# Fitting a minibinder to a Diploscapter pachys transglutaminase-like domain

This site asks a helical binder to cover exposed hydrophobic side chains on the target's strands while also satisfying nearby charges and glycine-rich loop backbone. Burying the nonpolar surface pays only if the polar groups covered along with it find partners. The target is a transglutaminase-like domain-containing protein from Diploscapter pachys, and the binder has 71 residues.

Target sequence: MFISSTTIARPNNRFSRFDTYPRVITGVGFISTAGKIAQEFGKPLSGVKIGVHNGLDYPIRLSCHSKKRDWVHTQVLGPDEWFLFDFHPSMSKNEVFTCKNMDSKRSVHWRVYNGGIGNRFWFIKPFGIYLGTADGTELLPFMNHIF

Starting binder: DPEALVQMFLRGVDAAEDEESRRRGRATVEEELRRQLGPDPENEEYIPEVLRVFDAMYLENRPVYEAYRRQ

Computed backbone of the complex, before any changes:
């Protein structure tokens, strides 16, 4: 049995560096159910969290990027899997993160973040992209025409 | 313009950092939806659904807003 190191790990200079670079939190495996996503992202000091869920019945190659942070990440996302990342937002209102489905012949991409400090959870479904709560119970269609 | 409506919605969600701003943002989102979508019966069913998602996202993000204010 193992007891995790508890309580307060004091941030150091590396924490400041995390303020400038997005951190990928693996969506493959451990806790991928919608209910557990909310639990994992409830921590107040982890920054803005962006999630993209694959609601299709086949895998996709998802690529997300930010020009401002000189950052790009590409990941194969299987059915019902999450791609999750976080970052500390800047004061700039022009910060944008964009994601795209690399396997789509339609070259579909969208802005998963365009400012603010609240989390964003996106759901890819056969008829479009939806935005809403991490557990997927409250969703609003965002792009019904881009697949 | 679907993208403009979604961006207006997200601006409302992002601005709703406490209960007072949630109420103001919610009212602004509703007003803009009614103004831009018009009086179609379909919009009377759609607007409450949008506002329900607005409130749900606010509730989910409330702890995040509180944490940022205390940093």
């Amino acid at each position: 049995m193992f007891i995790s190191s508890t309580t307060i790990a004091r941030p150091n200079n590396r924490f400041s560096r995390f303020d400038t670079y997005p951190r990928v939190i693996t969506g493959v495996g451990f806790i991928s159910t919608a209910g557990k996503i909310a639990q994992e992202f409830g921590k107040p000091l982890s920054g803005v969290k962006i999630g993209v869920h694959n609601g299709l019945d086949y895998p996709i190659r998802l690529s997300c990027h930010s020009k401002k942070r000189d950052w790009v990440h590409t990941q194969v996302l299987g059915p019902d899997e999450w791609f999750l990342f976080d970052f500390h937002p800047s004061m700039s209102k022009n910060e944008v993160f964009t994601c795209k489905n690399m396997d789509s012949k339609r070259s579909v991409h969208w802005r998963v973040y365009n400012g603010g400090i609240g989390n964003r959870f996106w759901f890819i479904k056969p008829f479009g992209i939806y935005l809403g709560t991490a557990d997927g119970t409250e969703l609003l269609p965002f792009m019904n025409h881009i697949f | 313009d679907p993208e403009a409506l979604v961006q207006m919605f997200l601006r409302g969600v992002d601005a709703a950092e406490d209960e007072e701003s949630r109420r103001r943002g919610r009212a602004t989102v509703e007003e803009e939806l009614r103004r831009q979508l018009g009086p179609d019966p379909e919009n009377e069913e759609y607007i409450p659904e949008v506002l329900r998602v607005f409130d749900a996202m606010y509730l989910e993000n409330r702890p995040v807003y509180e944490a940022y204010r205390r940093q």

The binder meets the target mainly through helices 1 and 3. A script picks the swaps, and each candidate is built on and compared with the best design so far, called the template. All structures and changes in binding described here are computed predictions, and none is a measurement.

## Val13→Leu

The model says Val13→Leu strengthens the interface. Neither side chain at this helix 1 position holds a steady contact with the target, although the binder's Val6 now packs on the target's Leu140. Leucine favors helices more than valine does, so the benefit may come indirectly from a steadier helix. This candidate becomes the template.

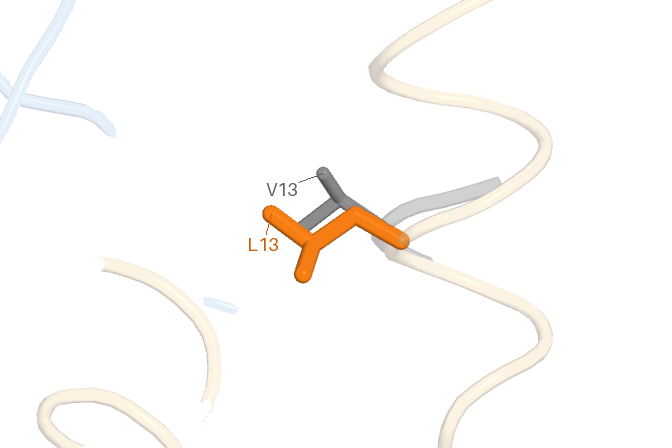
Val13→Leu, with the old side chain in gray and the new in orange; target residues, blue in the close-ups, are too distant to be drawn here. Here and below, any dashes link polar atoms that lie close in one sampled model; some don't hold up in repeat predictions, and the text doesn't count them.

## Gln71→Lys

Per the model, Gln71→Lys probably leaves recognition of the target intact. At the binder's C-terminus, glutamine only grazes the target's Leu45 and lysine only grazes its Ser46. The added charge appears to find no partner, and the template stays.

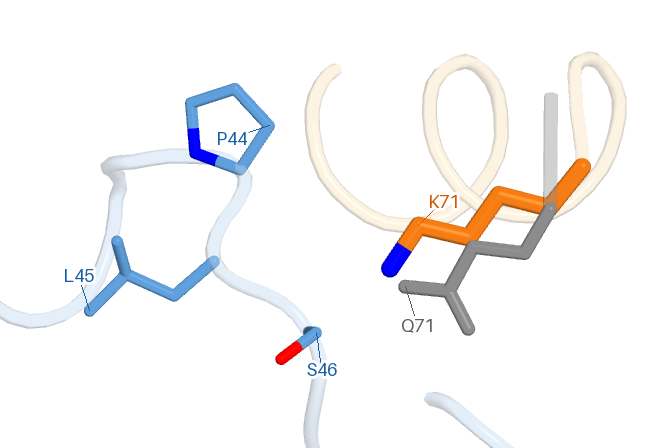
Gln71→Lys beside the target's Pro44, Leu45 and Ser46.

## Arg52→Glu + Met57→Phe

The Arg52→Glu + Met57→Phe variant is predicted to engage the target far less strongly than the template. Both positions lie on helix 3. Arg52 packs on the target's Glu138 and forms a salt bridge with it, whereas glutamate makes no steady contact and brings a like charge. Phe57 keeps methionine's contacts with the target's Leu131 and Gly132 and adds Thr133. Charge reversal is a plausible cause, but the rigid ring could also contribute. Both swaps are dropped.

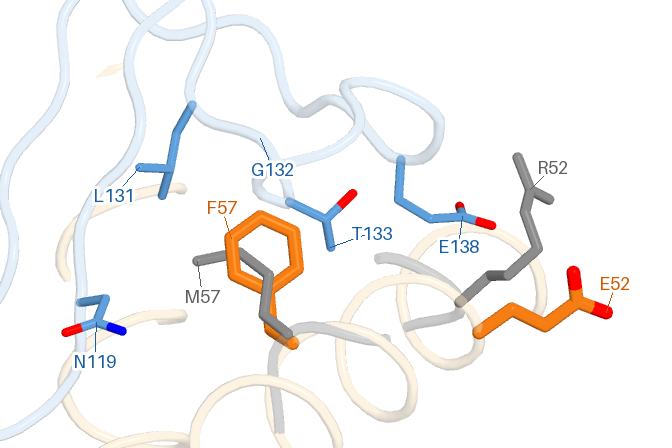
Arg52→Glu + Met57→Phe with the target's Leu131, Gly132, Thr133 and Glu138.

## Glu3→Asp + Val53→Gln

Glu3→Asp + Val53→Gln is expected to make the binder bind far worse. In the template, Glu3 on helix 1 rests on the target's Phe142, and Val53 on helix 3 packs on its Glu138 and Leu139. The candidate has no reliable docked position, so its contacts cannot be read. A polar amide may be a poor replacement for valine here, though the blame cannot be divided. The template stands.

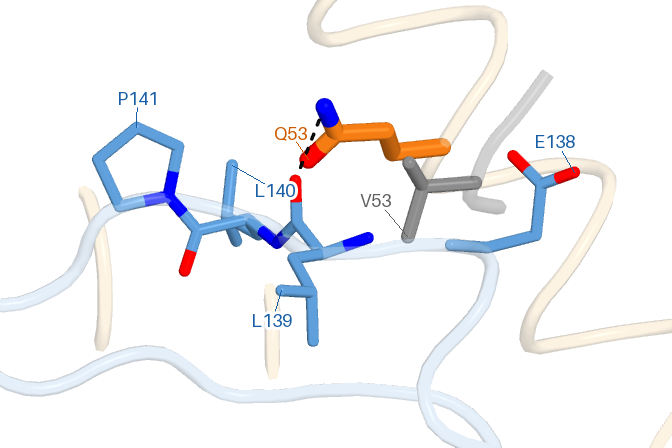
Val53→Gln near the target's Glu138, Leu139, Leu140 and Pro141.

## Val53→Leu

The Val53→Leu swap compromises predicted affinity. Leucine keeps the contact with the target's Glu138 but trades Leu139 for Gly132 and Leu140. Elsewhere in the binder, Tyr46 gains packing on the target's Leu140, while Met57 loses its contact with Gly132. Being hydrophobic is evidently not enough, and leucine's more distant branch point may disturb the neighboring packing. Valine stays.

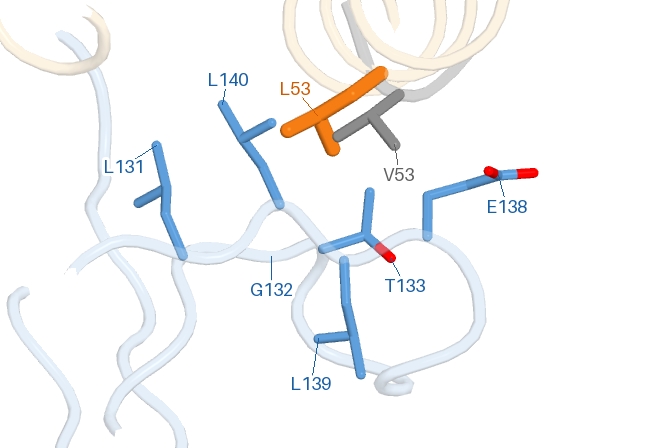
Val53→Leu among the target's Gly132, Glu138, Leu139 and Leu140.

## Glu60→Asp + Tyr65→Leu

The model says Glu60→Asp + Tyr65→Leu weakens the interface. From helix 3, Glu60 packs on the target's Phe41, Phe121, Thr133 and Ala134 and hydrogen-bonds to the Ala134 backbone. The shorter aspartate keeps that bond but packs only on Thr133. Further along the helix, Leu65 retains tyrosine's contact with the target's Ile117 and loses Gly118. Either loss of packing could matter, and neither swap is kept.

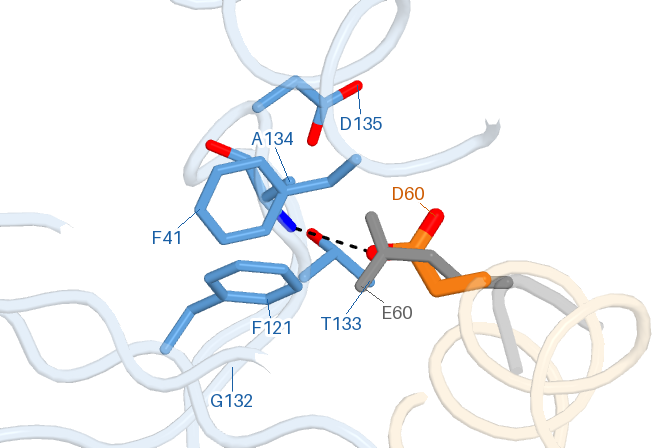
Glu60→Asp with the target's Phe41, Phe121, Thr133 and Ala134.

## Glu3→Arg + Tyr46→Phe

Per the model, Glu3→Arg + Tyr46→Phe probably leaves recognition about where it is. Arg3 still packs on the target's Phe142, adds a backbone-to-backbone hydrogen bond with it and reaches Met143. On helix 3, Phe46 gives up tyrosine's faint touch on the target's Leu140. The extra contacts bring no net gain, so the template is unchanged.

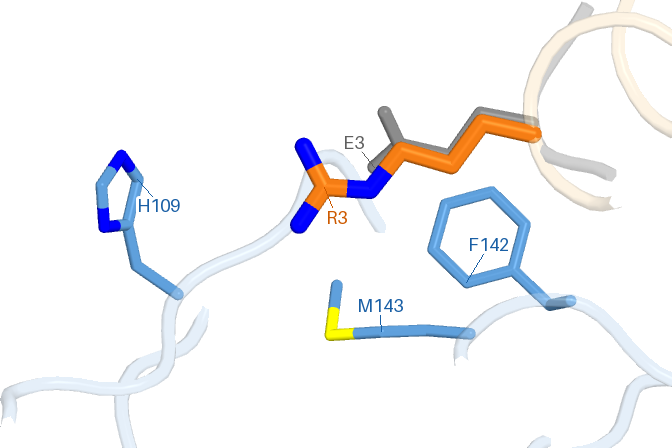
Glu3→Arg near the target's His109, Phe142 and Met143.

## Glu60→Tyr

The Glu60→Tyr variant is modelled as engaging the target far less strongly than the template. Tyrosine packs on the target's Thr133 and Ala134 and hydrogen-bonds to Asp135, but loses Phe41, Phe121 and the bond to the Ala134 backbone. A new bond from the binder's Asp14 to the target's Gly118 backbone does not compensate. This lone swap suggests that a bulky ring cannot replace glutamate's slender stem and carboxylate tip. Glu60 stays.

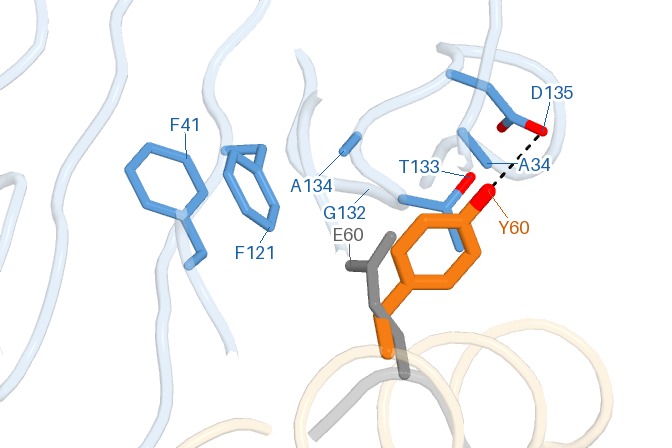
Glu60→Tyr with the target's Phe41, Phe121, Thr133, Ala134 and Asp135.

## Val50→Ile + Glu60→Phe

Val50→Ile + Glu60→Phe is predicted to make binding far worse. The template's Val50, on helix 3, packs on the target's Leu140, but this candidate cannot be placed on the target with confidence. Phenylalanine has no side-chain group to accept the hydrogen bond from the target's Ala134. Given the tyrosine result, position 60 is the likelier cause, though Ile50 is not tested alone. Both are discarded.

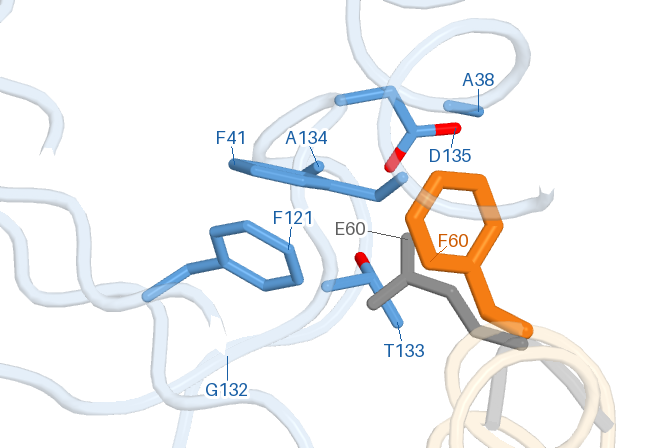
Glu60→Phe with the target's Phe41, Phe121, Thr133 and Ala134.

## Phe9→Tyr + Tyr46→Trp

The Phe9→Tyr + Tyr46→Trp pair lowers computed affinity. On helix 1, Tyr9 packs on the target's Leu140 just as phenylalanine does, while Trp46 exchanges a glancing contact with Leu140 for one with Pro141. These contacts do not explain the loss, although a hydroxyl beside a nonpolar patch could carry a cost. The template remains.

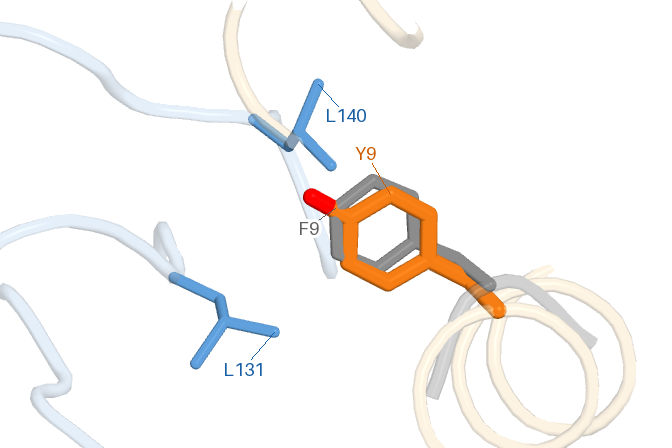
Phe9→Tyr beside the target's Leu131 and Leu140.

## Glu3→Tyr + Glu60→Asn

The model says Glu3→Tyr + Glu60→Asn greatly weakens the interface. Tyr3 keeps the target's Phe142 and adds Met143. Asn60, like aspartate, preserves the bond to the target's Ala134 backbone but packs only on Thr133. That bond alone thus seems insufficient, and glutamate's reach and perhaps its charge may matter too. Tyr3's share is unknown, and neither swap carries forward.

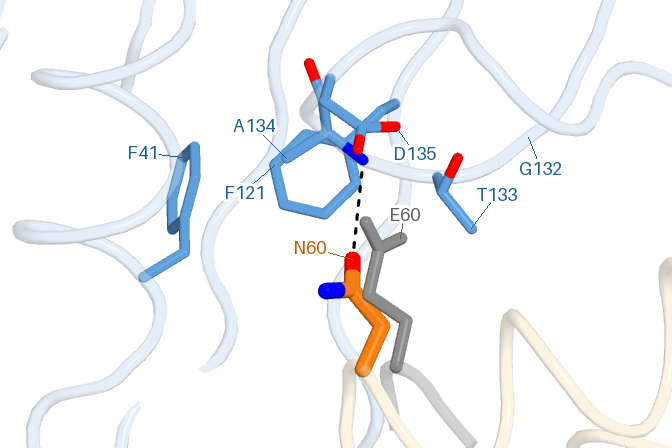
Glu60→Asn with the target's Phe41, Phe121, Thr133 and Ala134.

## Tyr46→Trp + Arg52→Leu

Per the model, Tyr46→Trp + Arg52→Leu probably impairs recognition severely. No trustworthy bound arrangement emerges. Leucine cannot reproduce arginine's salt bridge to the target's Glu138, while Trp46 adds bulk where tyrosine only brushes Leu140. Trp46 also appears in an earlier weakened candidate, so either swap may contribute. The template holds.

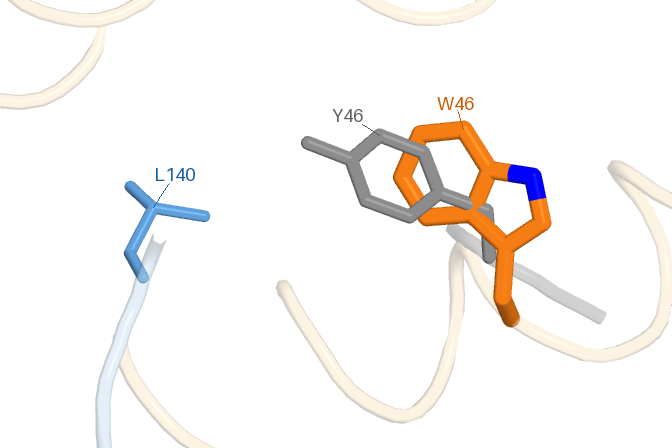
Tyr46→Trp near the target's Leu140, with the variant laid onto the earlier design's pose.

## Arg52→His

The Arg52→His variant is predicted to engage the target about as strongly as the template. Histidine replaces arginine's packing and salt bridge with a hydrogen bond to the same target residue, Glu138. A polar partner for that carboxylate may therefore be enough, which fits the poor showing of the candidates carrying glutamate or leucine here. With no gain, Arg52 stays.

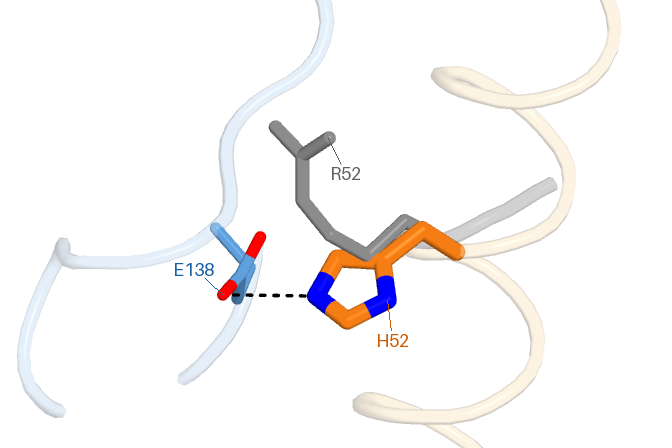
Arg52→His beside the target's Glu138.

## Leu10→Val + Tyr65→Phe

Leu10→Val + Tyr65→Phe is expected to make the binder bind worse. Leu10, on helix 1, packs on the target's Arg120 and Leu131, which the shorter valine scarcely reaches. Phe65 keeps tyrosine's contacts with the target's Ile117 and Gly118, and the binder's Val64 gains one with Pro44. The contacts point toward position 10, but a role for the missing hydroxyl cannot be excluded. Neither swap is adopted.

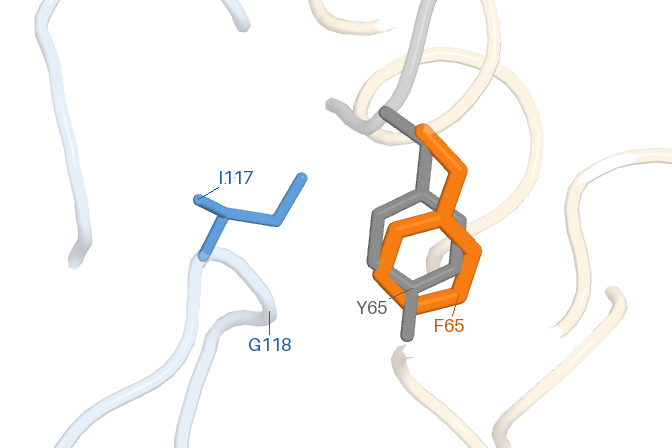
Tyr65→Phe against the target's Ile117 and Gly118.

## Pro2→Tyr + Gly12→Ile

The Pro2→Tyr + Gly12→Ile pair boosts predicted affinity. In the N-terminal loop, proline only skims the target's Pro141 and Phe142. Tyrosine packs on both and forms a backbone-to-backbone hydrogen bond with Phe142, possibly helped by the amide hydrogen that proline lacks. Position 12 makes no steady target contact before or after, but replacing glycine may stiffen helix 1.

The binder's Asp14 also gains hydrogen bonds to the backbone of the target's Ile117 and Gly118, and packing on the target's Leu140 passes from Val50 to Val53. Neither swap can be credited alone, and both enter the new template.

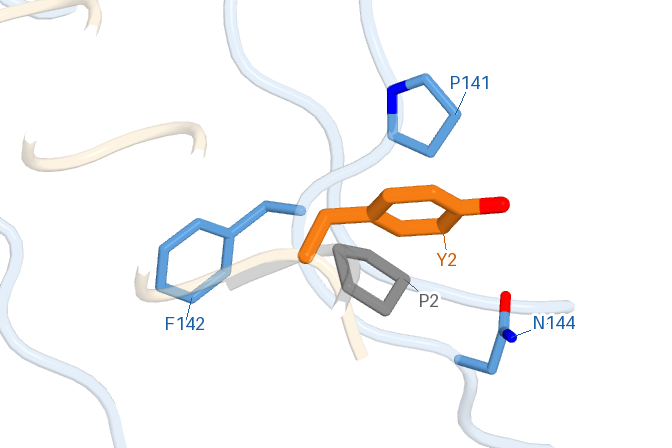
Pro2→Tyr with the target's Pro141, Phe142 and Asn144.

## Val53→Ile + Ala67→Lys

The model says Val53→Ile + Ala67→Lys leaves the interface about as strong as before. Ile53 keeps valine's packing on the target's Glu138, Leu139 and Leu140. Late in helix 3, Lys67 replaces alanine's light touch on the target's Leu45 with a hydrogen bond to the Gly42 backbone. The binder's Val50 regains Leu140, while Arg52 loses its packing on Glu138. Isoleucine shares valine's β-branch, which may explain why it seems to fit where leucine does not. The template is retained.

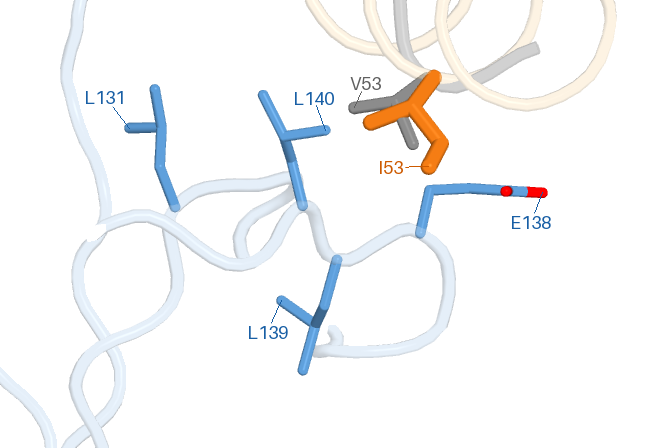
Val53→Ile among the target's Leu131, Glu138, Leu139 and Leu140.

## Leu10→Met

Per the model, Leu10→Met probably impairs recognition. Methionine still packs on the target's Arg120 and Leu131. However, the binder's Asp14 loses its bond to the target's Ile117 backbone, and contact with Leu140 shifts from Val53 back to Val50. Taken with the valine candidate, this suggests that leucine's particular length and shape help seat helix 1. Leu10 stays.

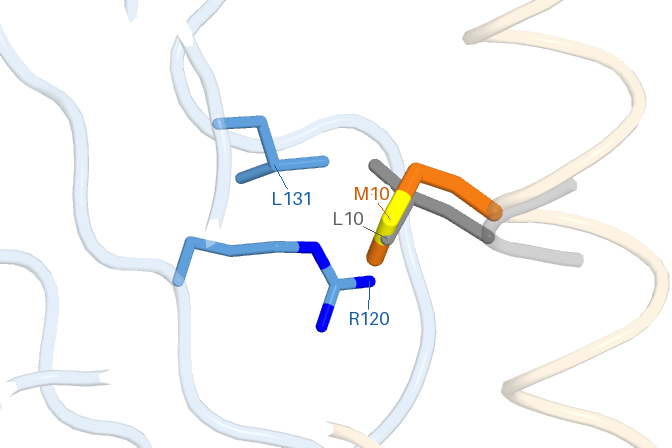
Leu10→Met against the target's Arg120 and Leu131.

## The resulting design

The best design overall carries Pro2→Tyr + Gly12→Ile + Val13→Leu. It is predicted to bind far better than the starting binder, with a confidently modelled interface.

Final binder: DYEALVQMFLRILDAAEDEESRRRGRATVEEELRRQLGPDPENEEYIPEVLRVFDAMYLENRPVYEAYRRQ

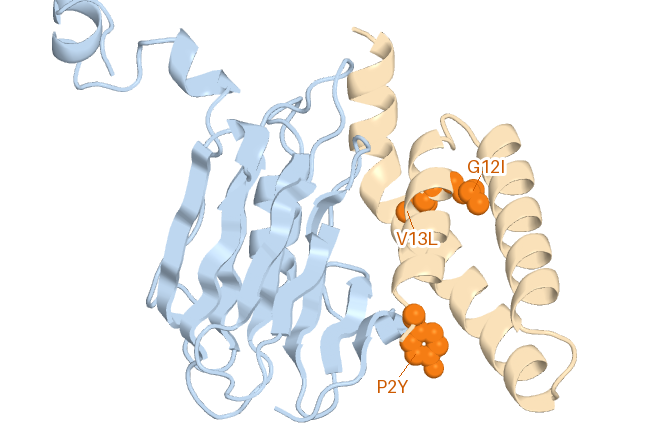
The whole final complex, with the target in pale blue, the binder in pale orange and the side chains that differ from the start as orange spheres.

## What this target wants from a binder

The predictions favor close-fitting nonpolar side chains over the target's Leu131, Leu140 and Phe142, supplied by the binder's Val6, Phe9, Leu10, Val53 and Met57. Leucine does best at position 10, and position 53 appears to suit β-branched valine or isoleucine. Tyr2 extends this surface over the target's Pro141 and Phe142, while Tyr65 and Tyr68 cover its Ile117.

Among the polar contacts, glutamate is favored at binder position 60, where it combines packing on the target's Phe121 with a bond to the Ala134 backbone. Position 52 seems to need a hydrogen-bond donor, arginine or histidine, for the target's Glu138. The binder's Asp14 pairs with the target's Arg120 and, with Asn61, bonds to the glycine-rich loop's backbone, although neither is varied here.

The predictions argue against shorter or aromatic residues at position 60, leucine at 53 and methionine at 10. Acidic or nonpolar residues at 52 and glutamine at 53 also look risky, on evidence from paired swaps only. Extra contacts at positions 3 and 67 bring no net benefit in the pairs tried. Helix 1 deserves attention even where it makes no steady contact, since both improving candidates place a larger aliphatic residue there, at position 12 or 13.